The target is a DUF5615 domain-containing protein from Anaerolineae: MMRFLADENFNNEILRGLRRRVPDIDLTRIQDTELAGKPDTLILEWVAQHNYIVLSHDVNTMRGYFYERLNAELPVPGLFLVHEIKSVGAVIETLELIVLASDDTDWIGEIRYLPF

The starting binder is a nanobody, numbered sequentially rather than by an antibody scheme: EVQLVESGGGLVQPGGSLRLSCAASGRTFDIIAMAWYRQAPGKGRELVAGIARNYLTKYADSVKGRFTISRDNAKNTLYLQMNSLRPEDTAVYYCAAVGREGLRRNIWPEGNFDYWGQGTLVTVSS

Here is the predicted structure of the unmutated complex.
């Protein structure tokens, strides 16, 4: 089953909308975990080990950390990047379809820009 | 409601190819995913391939690399390109669709699909 970890500044309107459409979604915010305040490199290592898909608006920084791990041949999580100016509704629909129509293993080591 | 009509079935030799089409009509704006199922003689129906409105796809392991599902949202048409056909691909192939009201987690099980075509026969025989 897919598990999502949203970074601290991820748009809460998207998270609320997704929970309404998929009430039993496994969706956690970093600020609500012991990972709050830890460096992104430690967060990425943890989520890769626990098979979380990361949701983030931080395109440049998160993409950089993702590729650093890939080049070091370390495990990499799935990473969904959302530009802040994108339609909230379109992003929610994309995430809903991902949850309904795919498996968590489809996204391991993948970076995708939402919506698609 | 939604009507689905399959075409493109027929007799083909092993190693051959066929392209199936499914035309959707009616209230198609509510369709969020479509799929091809098949039923071999004496067997239950099984998922062959599915495609969501956002073009996410799923394939049965037995057809990966040989079959390609696609959809043209403007024409409300679903396609299945079948290459490297084998005798075990012999079946009646059904087009199916699901609307938002029927959605469940893991959309692809047969019971989630609201609309079904009448099927088109594919026979792979030497």
């Amino acid at each position: 089953m897919m598990r999502f970890l949203a970074d601290e500044n991820f748009n809460n309107e998207i998270l609320r909308g997704l929970r309404r459409r998929v009430p039993d979604i496994d969706l956690t915010r970093i600020q609500d975990t012991e990972l709050a305040g830890k460096p992104d490199t430690l967060i990425l290592e943890w989520v890769a080990q626990h098979n979380y898909i990361v949701l983030s608006h931080d395109v440049n920084t998160m993409r950089g950390y993702f590729y650093e791990r890939l080049n070091a041949e370390l495990p990499v999580p799935g990473l969904f990047l959302v530009h802040e100016i994108k339609s909230v509704g379109a992003v929610i629909e994309t995430l809903e379809l991902i949850v309904l129509a795919s498996d968590d293993t489809d996204w391991i080591g993948e970076i995708r820009y939402l919506p698609f | 409601e939604v009507q689905l009509v399959e075409s493109g079935g027929g007799l083909v030799q092993p190693g051959g190819s066929l392209r199936l089409s499914c035309a959707a009509s009616g209230r198609t704006f509510d369709i969020i995913a479509m799929a091809w199922y098949r039923q071999a003689p004496g067997k239950g129906r099984e998922l062959v391939a599915g495609i969501a409105r956002n073009y996410l796809t799923k394939y049965a392991d037995s057809v990966k690399g040989r079959f390609t599902i696609s959809r043209d949202n403007a024409k409300n048409t679903l396609y299945l390109q079948m290459n490297s056909l084998r005798p075990e691909d012999t079946a009646v192939y059904y087009c199916a669709a699901v609307g938002r009201e029927g959605l469940r987690r893991n959309i692809w099980p047969e019971g989630n699909f609201d609309y079904w075509g009448q099927g088109t026969l594919v026979t792979v025989s030497s």

The site centers on a target helix with an acidic end, Glu93 and Glu96, and a hydrophobic stretch from Leu97 to Ala101. From the binder's CDR2, Arg53 pairs with target Glu93, while Asn54 and Leu56 share a patch formed by target Leu97, Ile98, Trp107 and Phe116. CDR3 meets both glutamates and covers target Val99, Leu100 and Ala101. Nothing here has been measured; every structure and outcome is a prediction.

Trial 1 is p.Arg100Tyr, and the predicted hold on the target is far looser. In CDR3, Arg100 forms salt bridges with target Glu93 and Glu96, despite the like charge of target Arg21 nearby. The variant has no reliable pose, plausibly because a neutral ring cannot replace those bridges.

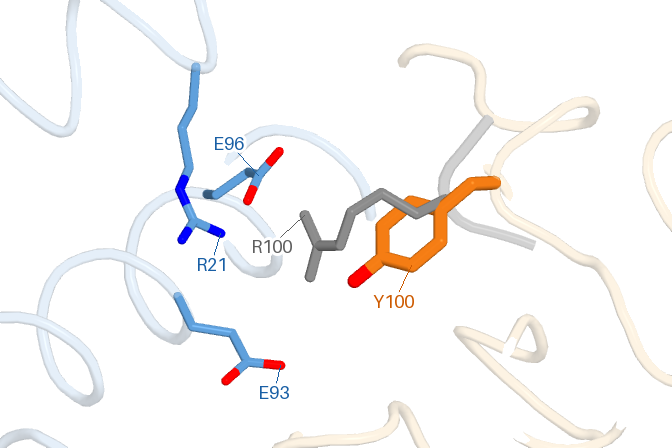
The p.Arg100Tyr site, with the old side chain gray, the new one orange, and target Arg21, Glu93 and Glu96 blue. Here and below, any dashes link polar atoms that lie close in one sampled model; the description keeps to bonds found in a majority of the models.

After p.Trp108Phe in trial 2, the nanobody is predicted to bind far more loosely. Trp108 in CDR3 rests on target Ala101 and hydrogen-bonds to its backbone. Phenylalanine is smaller and lacks the indole NH, which may be why the variant cannot be placed with confidence.

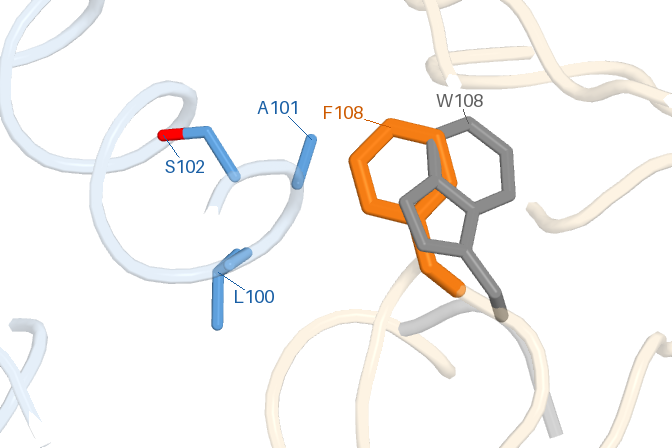
The p.Trp108Phe variant laid onto the earlier pose, beside target Leu100, Ala101 and Ser102.

In trial 3, the model says p.Lys58Phe greatly weakens the interface. Lys58 in CDR2 has no consistent partner on the target, and the variant's placement is uncertain, so the contacts do not explain this loss.

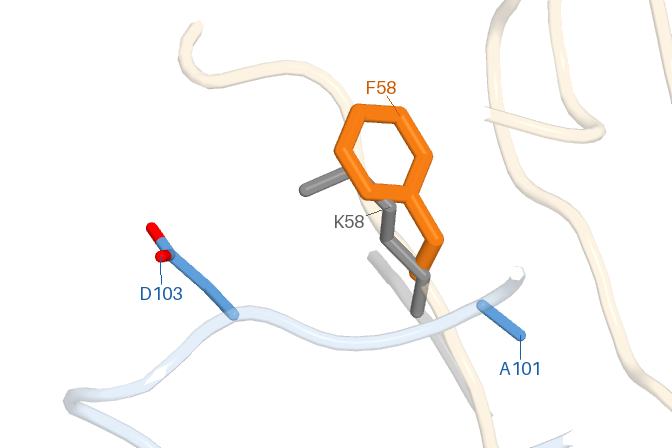
The p.Lys58Phe site, with target Ala101 and Asp103.

Trial 4 tries p.Arg100His, and predicted binding drops, with no dependable pose. Histidine is shorter than arginine and mostly uncharged, so, like tyrosine, it probably cannot maintain the pairing with target Glu93 and Glu96.

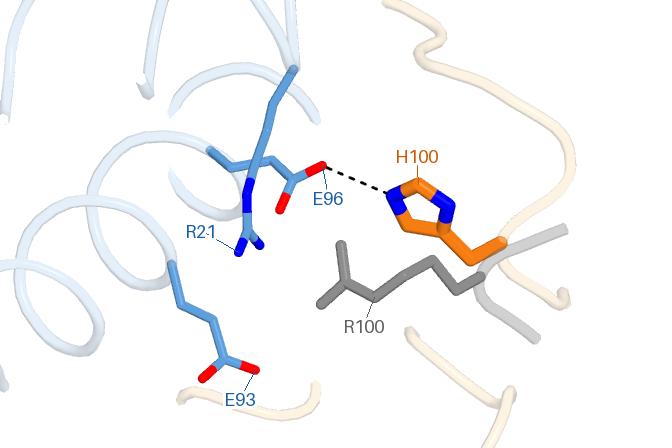
The p.Arg100His site, with target Arg21, Glu93 and Glu96.

In trial 5, the p.Asn54Met + p.Leu56Met + p.Arg105Ile form is predicted to perform worse than the best design so far, still the starting one. Originally, binder Asn54 lies against target Leu97 and Phe116, and binder Leu56 against target Ile98, Trp107 and Phe116. Arg105 in CDR3 contacts target Met1 and Val99 and pairs with Asp24. With all three replaced and no trustworthy pose, the loss cannot be assigned.

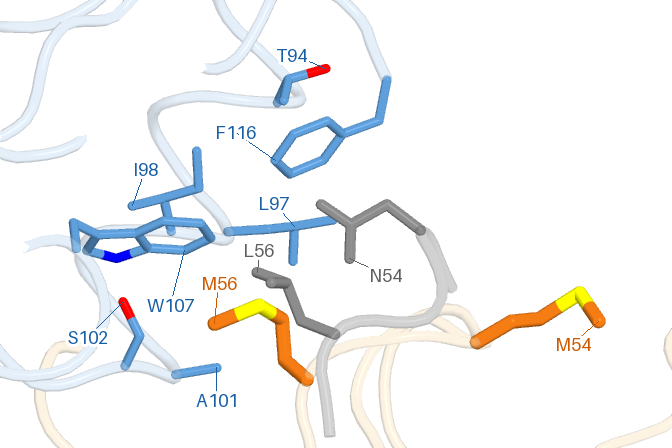
The p.Leu56Met and p.Asn54Met sites, with target Leu97, Ile98, Trp107 and Phe116.

The p.Trp108Val variant of trial 6 is expected to perform far worse than the best design so far. Its binding mode is unresolved, but valine, like phenylalanine, has no side-chain donor for the backbone of target Ala101. Hydrophobicity alone seems insufficient here.

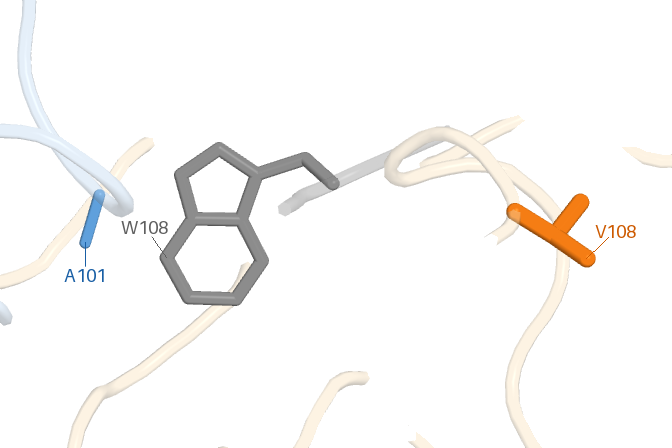
The p.Trp108Val variant laid onto the earlier pose, beside target Ala101.

Trial 7 is p.Asn54Asp + p.Lys58Arg + p.Arg105Tyr, and the predicted hold is tighter. Binder Asp54 loses the asparagine's hydrophobic contacts, while Arg58 grazes target Ala101, Ser102 and Asp106. Binder Tyr105 lies on target Leu100, giving up the arginine's contacts with Met1, Val99 and Asp24. Elsewhere, binder Ile32 and Arg53 settle against target Leu97, and Arg53 also meets target Phe116. Better coverage of the hydrophobic surface may be the reason, though no single mutation can be credited. All three are carried forward.

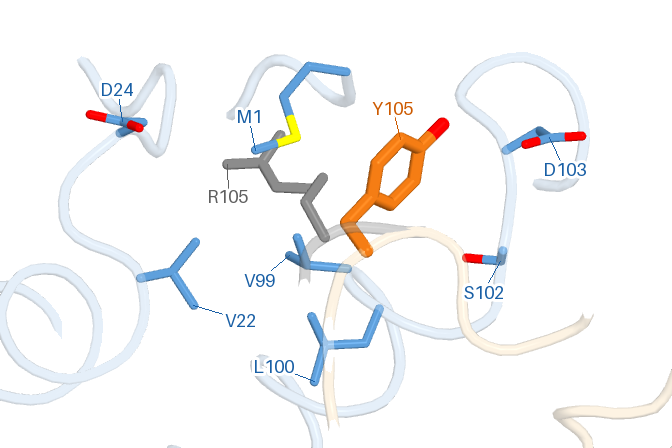
The p.Arg105Tyr site, with target Met1, Asp24, Val99 and Leu100.

After p.Ile32Val + p.Arg100Tyr + p.Ile107Val in trial 8, the nanobody is expected to bind more loosely than the trial 7 design. Val32 in CDR1 still reaches target Leu97. Val107 in CDR3 keeps the backbone hydrogen bond to target Leu100 but loses the packing against it. Binder Tyr100 only skims target Arg21 and Glu96, so the lost salt bridge to Glu96 is a natural suspect. Binder Asn106 gains a backbone bond to target Leu100, while binder Arg53 and Tyr55 release target Phe116 and Arg112, respectively.

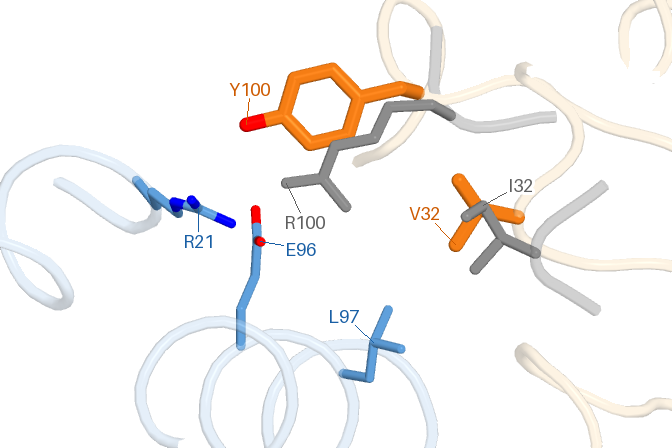
The p.Arg100Tyr and p.Ile32Val sites, with target Arg21, Glu96 and Leu97.

In trial 9, the model says p.Ile107Val alone leaves the interface about as strong, and it is not kept. The shorter side chain again leaves target Leu100, but the backbone bond and the contact with target Ala101 survive, suggesting that the extra carbon matters little. Binder Arg53 and Tyr55 lose the same contacts as in trial 8, so that trial's decline probably involves its other two mutations.

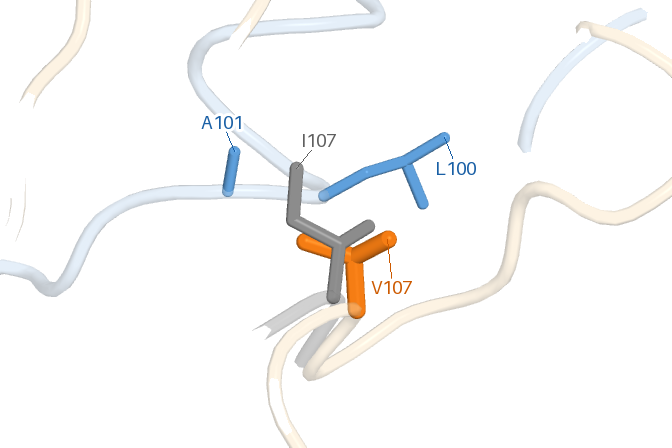
The p.Ile107Val site, with target Leu100 and Ala101.

Trial 10 tries the reversion p.Tyr105Arg, and predicted binding holds steady. Arginine trades the ring's contact with target Leu100 for one with Val99 and a salt bridge to Asp24, while binder Asn106 gains a backbone bond to target Leu100. The arrangements appear equivalent, which points to binder position 54, 58 or both as the source of the gain in trial 7. Tyr105 stays.

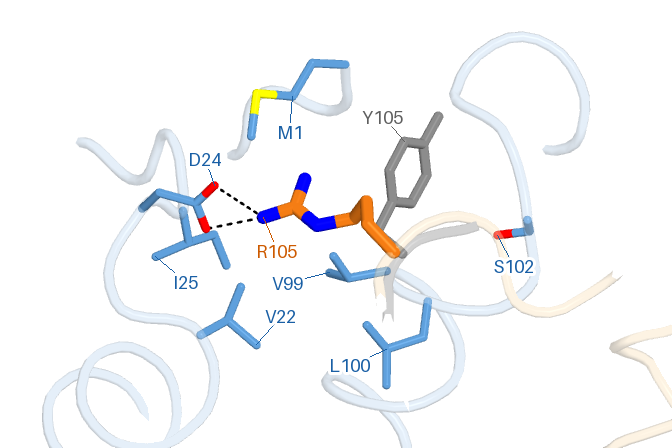
The p.Tyr105Arg site, with target Asp24, Val99 and Leu100.

In trial 11, the p.Ala52Val form is predicted to perform better than the best design so far. Ala52 in CDR2 makes no lasting contact, whereas valine's two extra methyl groups bring it against target Leu97. Covering that leucine seems to outweigh what is lost: binder Arg53 leaves target Leu97 and Phe116, and binder Tyr55 leaves target Arg112. Val52 is carried forward.

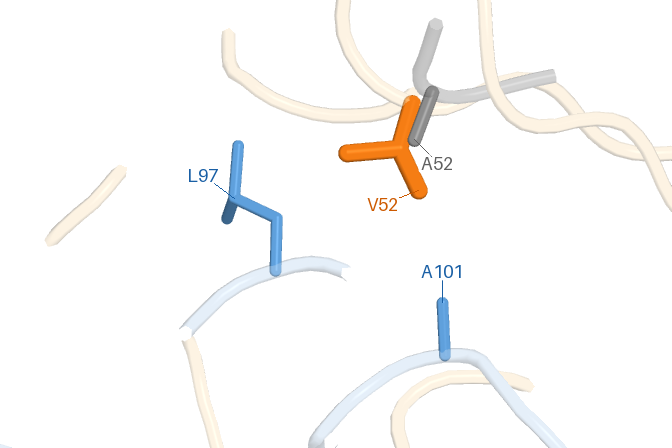
The p.Ala52Val site, with target Leu97 and Ala101.

The p.Tyr55Arg variant of trial 12 is expected to perform far worse than the Val52 design. Tyr55 in CDR2 sits against target Phe116, ring against ring. No convincing pose emerges with arginine, whose charge presumably suits this nonpolar patch poorly.

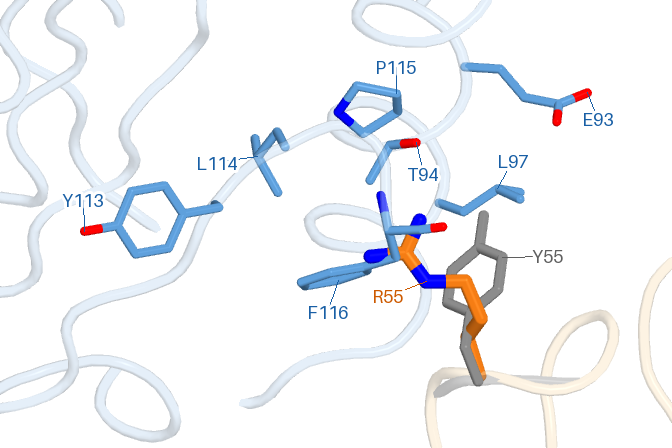
The p.Tyr55Arg variant laid onto the earlier pose, beside target Glu93, Leu97 and Phe116.

Trial 13 is p.Arg53Asn + p.Tyr55Met + p.Trp108Met, and the predicted hold is far looser. Binder Met55 is well surrounded, adding target Leu97, Ile98 and Trp107 to the Phe116 contact and making a backbone hydrogen bond to Arg112. Binder Val52 and Tyr105 gain contacts too. However, binder Asn53 forfeits the salt bridge to target Glu93 and merely brushes Leu97, and binder Met108 hardly reaches target Ala101. Binder Arg58 and Arg100 also lose bridges to target Asp103 and Glu93, respectively, and binder Leu56 leaves target Leu97. The new packing apparently cannot make up for the lost polar anchors.

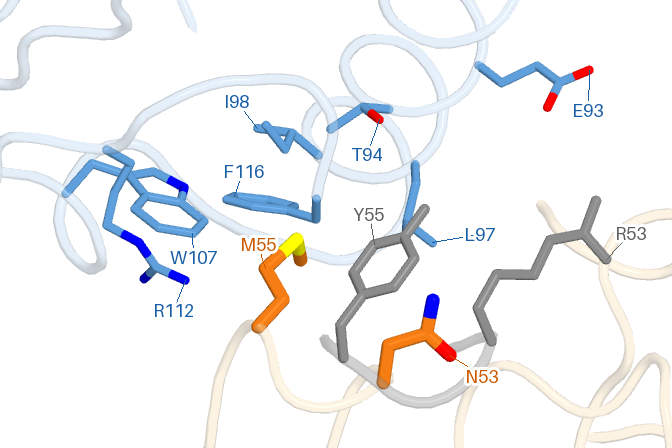
The p.Tyr55Met and p.Arg53Asn sites, with target Glu93, Leu97, Trp107, Arg112 and Phe116.

After p.Arg104Pro + p.Tyr105Val + p.Ile107Arg in trial 14, the nanobody is predicted to bind more loosely. CDR3 shifts register: Pro104 presses on target Leu100, which the arginine only grazed, and binder Val105 takes over Ile107's backbone bond to target Leu100 and its contact with Ala101. Binder Arg107 is left just brushing target Asp103. Although binder Asn106 gains hydrogen bonds to the backbone of target Val99 and Ser102, binder Trp108 loses its grip on target Ala101, which may be the greater cost.

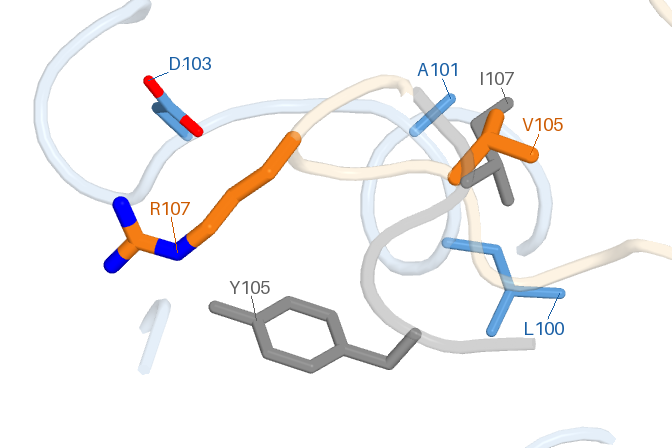
The p.Tyr105Val and p.Ile107Arg sites, with the old binder laid onto the new pose, beside target Leu100, Ala101 and Asp103.

In trial 15, the model says p.Tyr55Phe + p.Tyr105Trp + p.Trp108Tyr greatly weakens the interface. Binder Phe55 stays on target Phe116, and the larger ring at 105 moves from target Met1 and Leu100 to Val22 and Val99. Binder Tyr108 still touches target Ala101 but makes no hydrogen bond to it, and new contacts from binder Val52 and Asn106 do not compensate. That missing bond fits the earlier replacements of Trp108, though it is not isolated here.

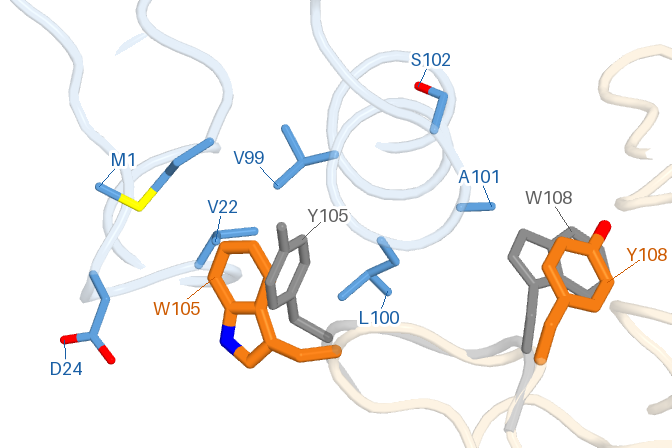
The p.Tyr105Trp and p.Trp108Tyr sites, with target Met1, Val22, Val99, Leu100 and Ala101.

Trial 16 tries p.Val52Leu + p.Arg100Tyr + p.Arg104Glu, and predicted binding drops sharply, leaving no credible pose. Removing binder Arg100 from target Glu93 and Glu96 could be enough, as trial 1 suggests. Any effect of a bulkier residue against target Leu97, or of reversing the charge beside target Leu100, cannot be separated from it.

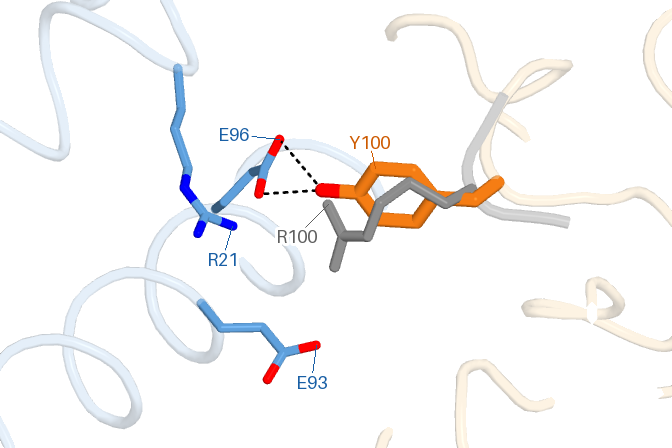
The p.Arg100Tyr site, with target Arg21, Glu93 and Glu96.

In trial 17, the p.Leu56Phe form is predicted to perform worse than the best design so far. Binder Leu56 nestles among target Leu97, Ile98, Trp107 and Phe116. Phenylalanine keeps only Trp107 of these and turns toward target Ala101 and Ser102, suggesting that the rigid ring does not fit the hollow that leucine fills.

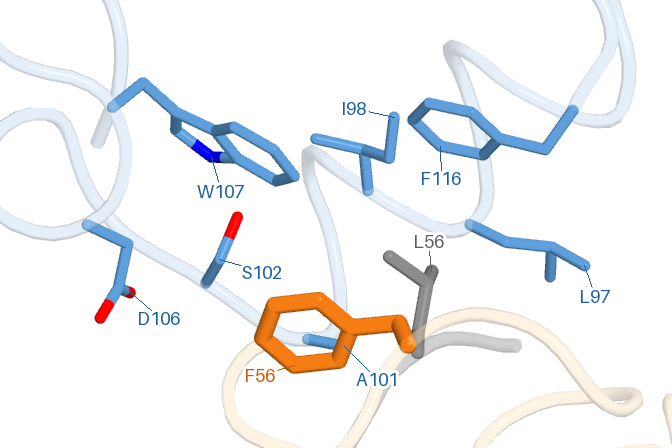
The p.Leu56Phe site, with target Leu97, Ile98, Ala101, Ser102, Trp107 and Phe116.

The best design overall comes from trial 11 and carries p.Ala52Val + p.Asn54Asp + p.Lys58Arg + p.Arg105Tyr: EVQLVESGGGLVQPGGSLRLSCAASGRTFDIIAMAWYRQAPGKGRELVAGIVRDYLTRYADSVKGRFTISRDNAKNTLYLQMNSLRPEDTAVYYCAAVGREGLRYNIWPEGNFDYWGQGTLVTVSS

It is predicted to bind far better than the starting nanobody, with moderate confidence in the modelled interface.

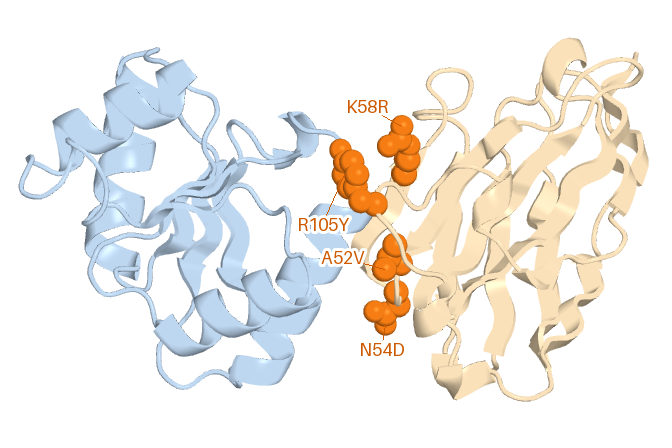
The whole final complex, with the target pale blue, the binder pale orange, and side chains that differ from the start as orange spheres.

The predictions favor a binder that covers the hydrophobic face of the target helix with closely fitting side chains. That means Ile32 and Val52 on target Leu97, leucine at 56 in the hollow beside target Trp107, and tyrosine at 55 against target Phe116. In CDR3, Leu103 and Ile107 cover target Leu100, with position 107 supplying a backbone hydrogen bond, and tryptophan at 108 both covers target Ala101 and bonds to its backbone. Around this core, they favor arginines facing the target's acids: binder Arg53 at Glu93, Arg100 at Glu93 and Glu96, and Arg58 at Asp103, with the clearest evidence for Arg100.

The predictions allow tyrosine or arginine at binder position 105, and isoleucine or valine at 107. They argue against replacing binder Trp108, even with another aromatic, against removing the charge at 100, and against arginine at 55 or phenylalanine at 56 or 58.